Substitutions in a minibinder against PilT

The starting design is a 74-residue minibinder that lays its second and third helices against a largely helical surface of the twitching motility protein PilT from Halobacteria. None of these binders has been made or assayed; all structures and outcomes are computed.

Target sequence, possibly a single domain: MRVVFDANGLMTPSQHNVDVFDEAERLIGGYDAVVPDAVVRELKALADKGDKDAAVGLRFAEERCEVVDTEPTHGDDAVVETAEATEGDSAVVTNDAKLKDRLLERNVPVLYLRQKNRLEAEYP

Starting binder: QQQQQQLKQLLKAGATKEEQEEDEEEDRELMAFMMRYFRRRNPGGPTQAEYKMMEEVLLDVQRARLRQRLLRQQ

Backbone model:
Amino acid sequence: MRVVFDANGLMTPSQHNVDVFDEAERLIGGYDAVVPDAVVRELKALADKGDKDAAVGLRFAEERCEVVDTEPTHGDDAVVETAEATEGDSAVVTNDAKLKDRLLERNVPVLYLRQKNRLEAEYP
Amino acid sequence: QQQQQQLKQLLKAGATKEEQEEDEEEDRELMAFMMRYFRRRNPGGPTQAEYKMMEEVLLDVQRARLRQRLLRQQ
Repeated sequence: MRVVFDANGLMTPSQHNVDVFDEAERLIGGYDAVVPDAVVRELKALADKGDKDAAVGLRFAEERCEVVDTEPTHGDDAVVETAEATEGDSAVVTNDAKLKDRLLERNVPVLYLRQKNRLEAEYP
Repeated sequence: QQQQQQLKQLLKAGATKEEQEEDEEEDRELMAFMMRYFRRRNPGGPTQAEYKMMEEVLLDVQRARLRQRLLRQQ
């Protein structure tokens, strides 16, 4: 099982004091954490602008995730491509409602922040 | 160590007292989060490598803060 992290997903631990990696394991069991290179670039750009949550997210991406190369240069498209590369064996951590709807239409489960204190899973 | 002291001096020189207080609060919140995170992972608290990561994140935040303040002068 792979879990693909969006930029706002990786910013959740420092923003809301929620360990999204532990929460993903609680919800779906053992998994391989992955992050598209476009998401890493997005986090770096935000961190360079002074966003502390992005600085933490960038370090979690580098320490806890496998960075994968994707053709799309935009984060949302890269997340969708990465999730589909492993067919039905992927889930995505994101708090973006539009991306979540897009993923559910493609039969990809989504893990998202609920009540600012834990992740919840939504299945297609 | 010398990088952190130099950054603190430059940030103080470019900041109001209110900004300095906000910077200190933000830094405390960041370090408190990282301490809680690594304590959950390790019964004995953060490892030496984890303390290094905490310090590196703080430096990254401080460098970005300085960069943004220098840019506002343009």

On binder helix 2, Phe33 and Tyr37 rest against the target's Phe60. On helix 3, Glu56 and Asp60 form salt bridges with target Arg59, while Ala64 and Gln68 reach target Asp48. Each mutant carries substitutions in the binder and is compared with the template, the best design so far.

1. Val57 packs against target Val56 and Arg59, while Gln68 hydrogen-bonds to the backbone of target Asp48 and touches Lys49. What do V57Y and Q68V do? Result: A large predicted loss. The mutant has no reliable placement, so we can only infer that tyrosine crowds its site or that the hydrogen bond, which valine's side chain cannot make, is missed.

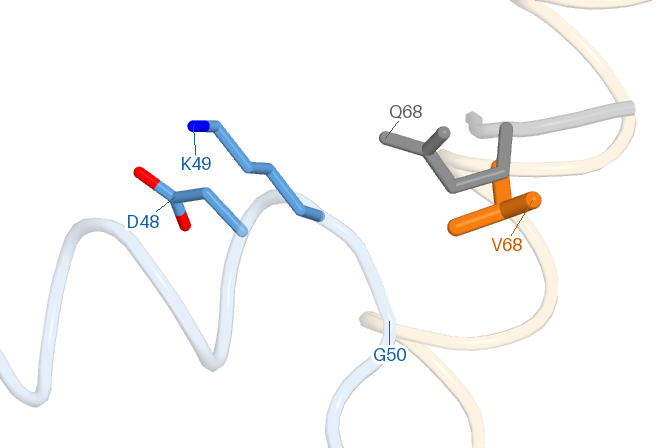
Q68V beside target Asp48, Lys49 and Gly50, with the old side chain gray, the new one orange and target residues blue. Dashes in these pictures mark polar contacts in a single prediction; the discussion ignores those that don't recur across predictions.

2. Arg36 hydrogen-bonds to target Asn17. What if R36K is paired with Q68D, at the contact with target Asp48? Result: The mutant ranks lower, and its position on the target is uncertain. Both side chains are shortened, and aspartate may also be repelled by Asp48.

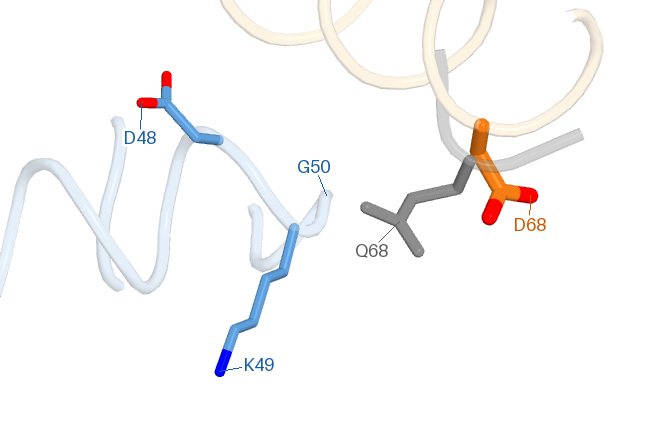
Q68D near target Asp48, Lys49 and Gly50.

3. Val61 rests on target Lys52, and Ala64 on target Asp48. How does enlarging both, with V61L and A64W, play out? Result: It is predicted to impair binding. No dependable pose emerges; perhaps the added bulk holds helix 3 off the surface.

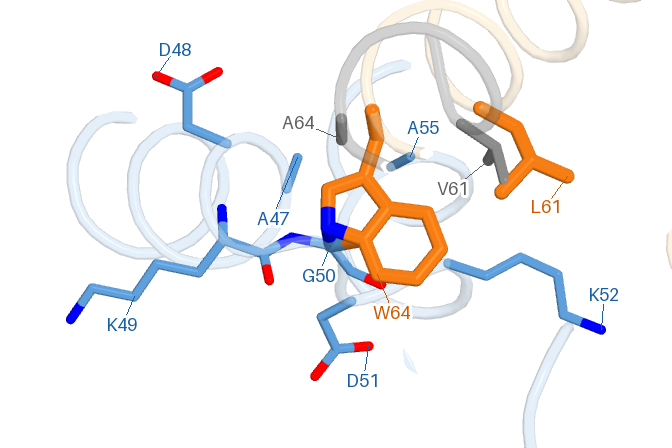
V61L and A64W with target Ala47 through Lys52 and Ala55.

4. Phe33 lies against target Pro13, Ser14 and Phe60, and Ala64 against target Asp48. What follows from F33Y with A64G? Result: The pair is predicted to be deleterious, and the new contacts cannot be trusted. Burying a hydroxyl could be costly, as could glycine's tendency to loosen a helix.

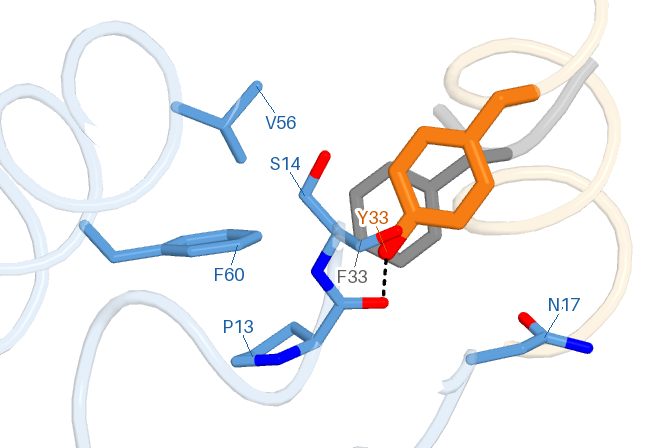
F33Y among target Pro13, Ser14, Asn17, Val56 and Phe60.

5. Glu56 pairs with target Arg59, and Ala64 touches target Asp48. Where do E56I and A64S leave the design? Result: It ranks lower, without a settled binding mode. Isoleucine cannot keep the salt bridge, and serine favors helices less than alanine, so either may contribute.

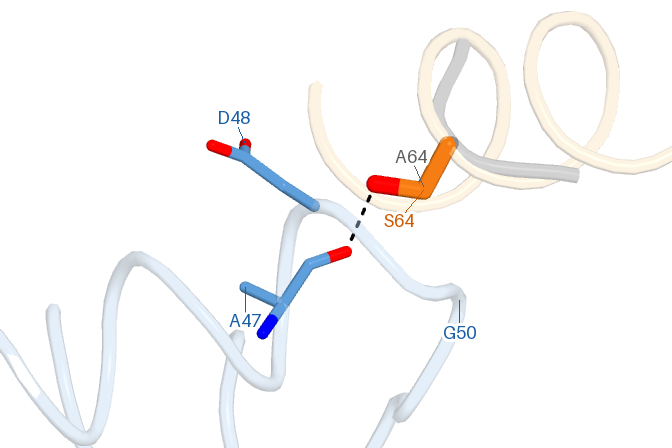
A64S next to target Ala47, Asp48 and Gly50.

6. Consider Arg36, bonded to target Asn17, and Val57, set against target Val56 and Arg59. What about R36N with V57Q? Result: A predicted loss. The complex is too uncertain to show why, though asparagine has less reach than arginine and glutamine may be too long for valine's place.

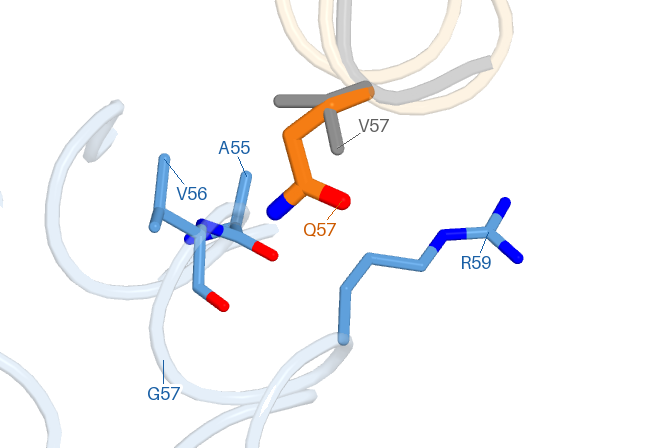
V57Q, overlaid on the template's pose, with target Ala55, Val56, Gly57 and Arg59.

7. Arg41 sits near another positive charge, target Arg64, while Gln68 meets target Asp48 and Lys49. What should we expect of R41I and Q68Y? Result: They are predicted to impair binding, and the mutant finds no convincing orientation. Any relief from repulsion is apparently outweighed by a cost at one position or both.

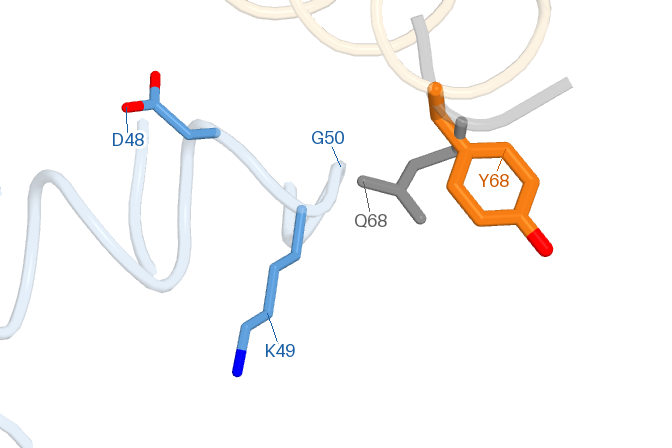
Q68Y alongside target Asp48, Lys49 and Gly50.

8. Ala64 and Gln68 both contact target Asp48. How do A64S and Q68H fare together? Result: The mutant ranks lower, with no trustworthy contacts to explain it. Serine has appeared at position 64 before, but never alone, so we cannot single it out.

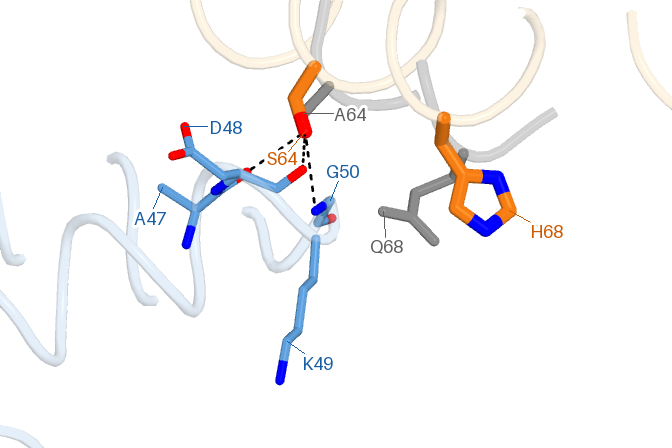
A64S and Q68H with target Ala47 through Gly50.

9. Phe33 touches target Pro13, Ser14 and Phe60, and Met53 touches target Arg59, Phe60 and Glu63. What happens with F33M and M53W? Result: A large predicted gain, and this mutant becomes the template. Met33 packs against target Pro13, Asn17 and Phe60, while Trp53 keeps the partners of Met53. Elsewhere, binder Glu26 gains a salt bridge to target Lys52, Glu29 a hydrogen bond to target Asn17, and Leu30 contact with target Val56. Binder Tyr37 loses its hydrogen bond to target Arg64, and Gln68 its packing against target Lys49. Plausibly, flexible methionine lets helix 2 settle while the broad indole covers more surface, but the credit belongs to the pair.

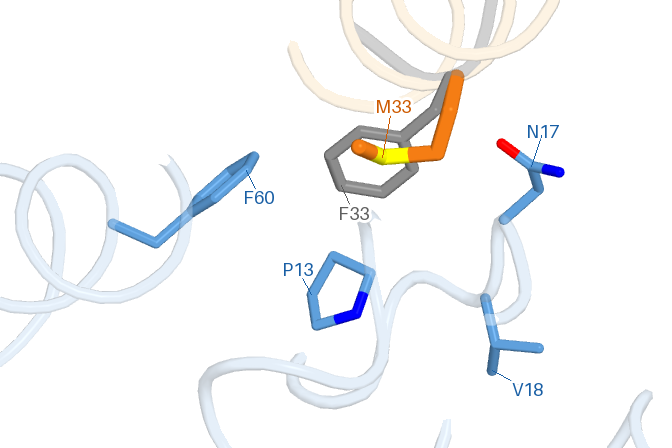
F33M with target Pro13, Asn17, Val18 and Phe60, the old binder overlaid on the new pose.

10. In the new template, Tyr37 lies against target Asp19, Phe60 and Glu63, and Val61 against target Lys52. What comes of Y37A and V61S? Result: The mutant ranks far lower and cannot be placed with confidence. Both substitutions remove nonpolar surface, probably leaving too little packing.

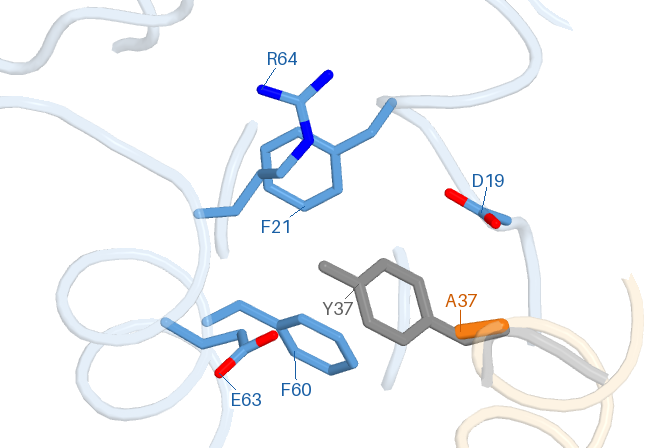
Y37A, overlaid on the template's pose, with target Asp19, Phe21, Phe60, Glu63 and Arg64.

11. Arg36 now only grazes target Asn17, whereas Arg40 forms a salt bridge with target Asp22. What is the effect of R36V and R40M? Result: They are predicted to be strongly deleterious. The pose is unresolved, but removing positive charge opposite an acidic patch is a likely cost.

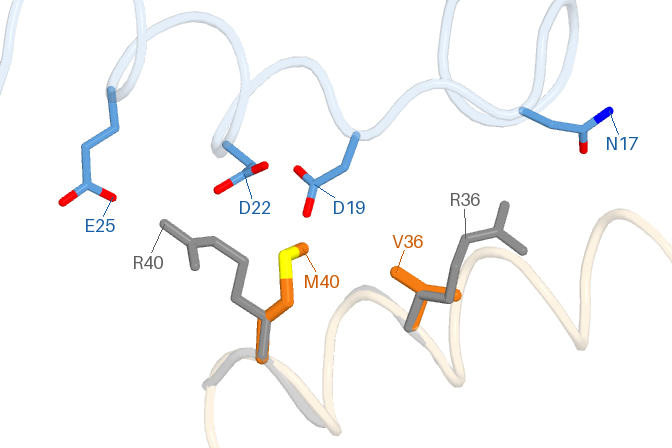
R36V and R40M, overlaid on the template's pose, with target Asn17, Asp19, Asp22 and Glu25.

12. Met33 sits among target Pro13, Asn17 and Phe60, and Leu71 just brushes target Lys49. How do M33R and L71I compare? Result: A large predicted loss. The binder shifts, with Arg33 forming a salt bridge to target Asp53 and Ile71 making no lasting contact. Binder Leu30 moves from target Val56 to Lys52, Tyr37 finds new contacts, and Glu26 and Glu29 lose their polar links. The charged side chain seems to seek a partner outside the nonpolar patch, at the expense of the wider fit.

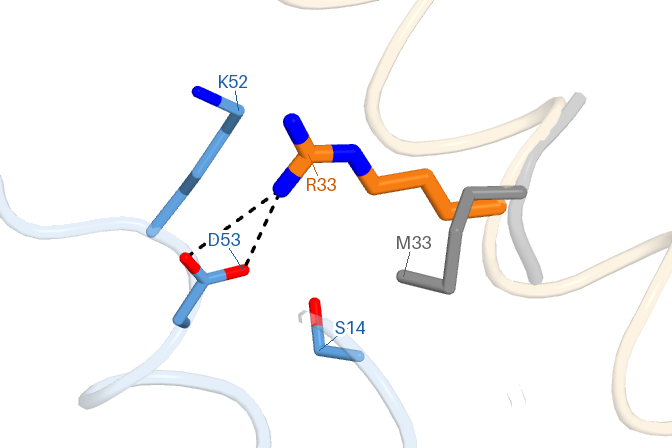
M33R with target Ser14, Lys52 and Asp53, the old binder overlaid on the new pose.

13. Arg67 hydrogen-bonds to the backbone of target Asp48 and lies along Asp48, Lys49 and Gly50; Leu70 has no regular target partner. What do R67N and L70I bring? Result: They are predicted to impair binding greatly. Asn67 scarcely reaches target Asp48, Ile70 remains unengaged, and binder Arg36 replaces Glu29 in bonding to target Asn17. The loss of arginine's reach is the likelier cause, although isoleucine could also disturb the helix.

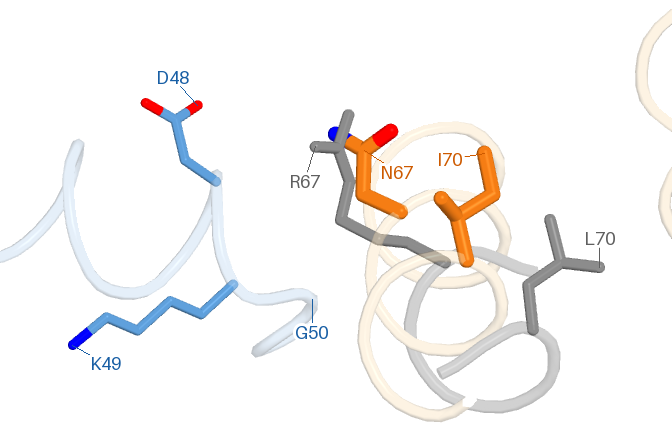
R67N and L70I with target Asp48, Lys49 and Gly50.

14. Return to Tyr37, against target Asp19, Phe60 and Glu63, and Arg40, paired with target Asp22. What if Y37F accompanies R40M? Result: This mutant ranks far lower and has no clear docking position. It shares R40M with mutant 11, which points toward the salt bridge, but the missing hydroxyl may matter too.

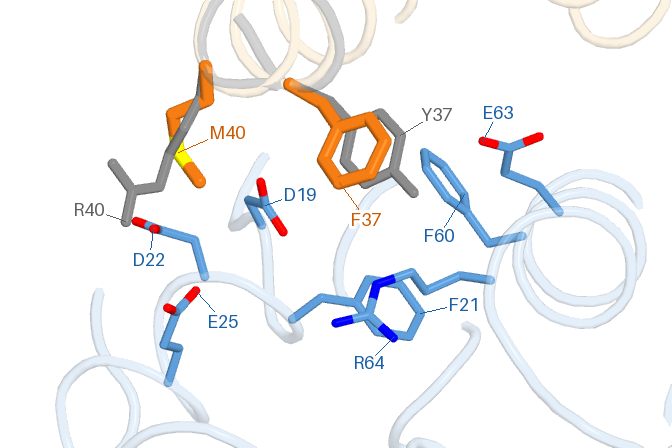
Y37F and R40M, overlaid on the template's pose, with target residues including Asp19, Asp22, Phe60 and Glu63.

15. Leu30 touches target Ser14 and Val56, and Asp60 pairs with target Arg59. Which way do L30Y and D60L move the design? Result: Toward a large predicted loss. Tyr30 keeps the old partners, adds target Lys52 and hydrogen-bonds to target Asp53, while Leu60 merely leans on target Arg59. Contacts also rearrange along helix 2, where Arg40 stops packing against target Asp22. The additions apparently fail to repay the lost salt bridge and the altered fit.

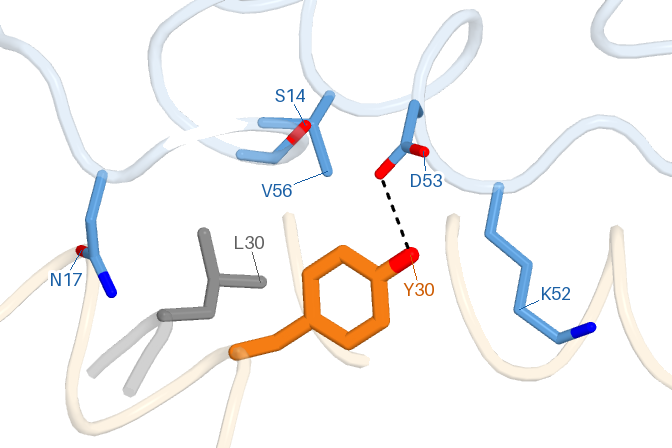
L30Y among target Ser14, Asn17, Lys52, Asp53 and Val56.

16. Val57 contacts target Val56 and Arg59, and Ala64 now rests on target Gly50 and Lys52. What do V57T and A64V do? Result: They are predicted to be beneficial, and both enter the template. Thr57 gives up target Val56 but hydrogen-bonds to Arg59 while still packing against it. Val64 spans target Ala47, Gly50, Asp51 and Lys52. Among other changes, the backbone of binder Trp53 bonds to target Arg59, and binder Arg36 takes over from Glu29 at target Asn17. Threonine may work by adding a hydroxyl within valine's shape, and valine by filling space without tryptophan's bulk; their shares cannot be separated.

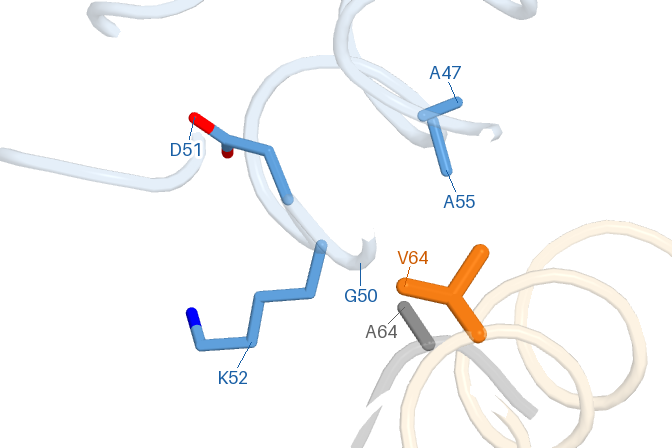
A64V with target Ala47, Gly50, Asp51, Lys52 and Ala55.

The best design overall is mutant 16, which carries F33M, M53W, V57T and A64V. It ranks far higher than the start, and its interface is predicted with confidence.

Final binder: QQQQQQLKQLLKAGATKEEQEEDEEEDRELMAMMMRYFRRRNPGGPTQAEYKWMEETLLDVQRVRLRQRLLRQQ

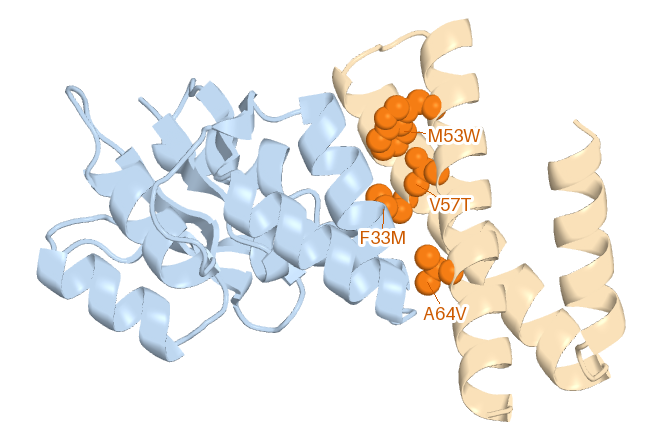
The final complex, with the target pale blue, the binder pale orange and side chains that differ from the start as orange spheres.

What, then, does this target want? Around its Phe60, the predictions favor flexible, nonpolar Met33 with aromatic Tyr37 and Trp53 on the binder, and Leu30 nearby on target Val56. They favor complementary charges around that core: binder Glu56 and Asp60, aided by the compact, polar Thr57, at target Arg59; binder Glu26 at target Lys52; and binder Arg40 and Arg41 at the acidic patch of target Asp19 and Asp22. Farther along helix 3, they favor modest nonpolar side chains, Val61 and Val64, and the long Arg67 reaching the backbone of target Asp48.

The predictions disfavor a charge at binder position 33, long or bulky residues at 57, tryptophan, glycine or serine at 64, shortening of Tyr37 or Arg67, and trading salt bridges for nonpolar contact. Every mutant that replaces Gln68 also ranks lower. Because all substitutions come in pairs, each preference at a single position remains an inference.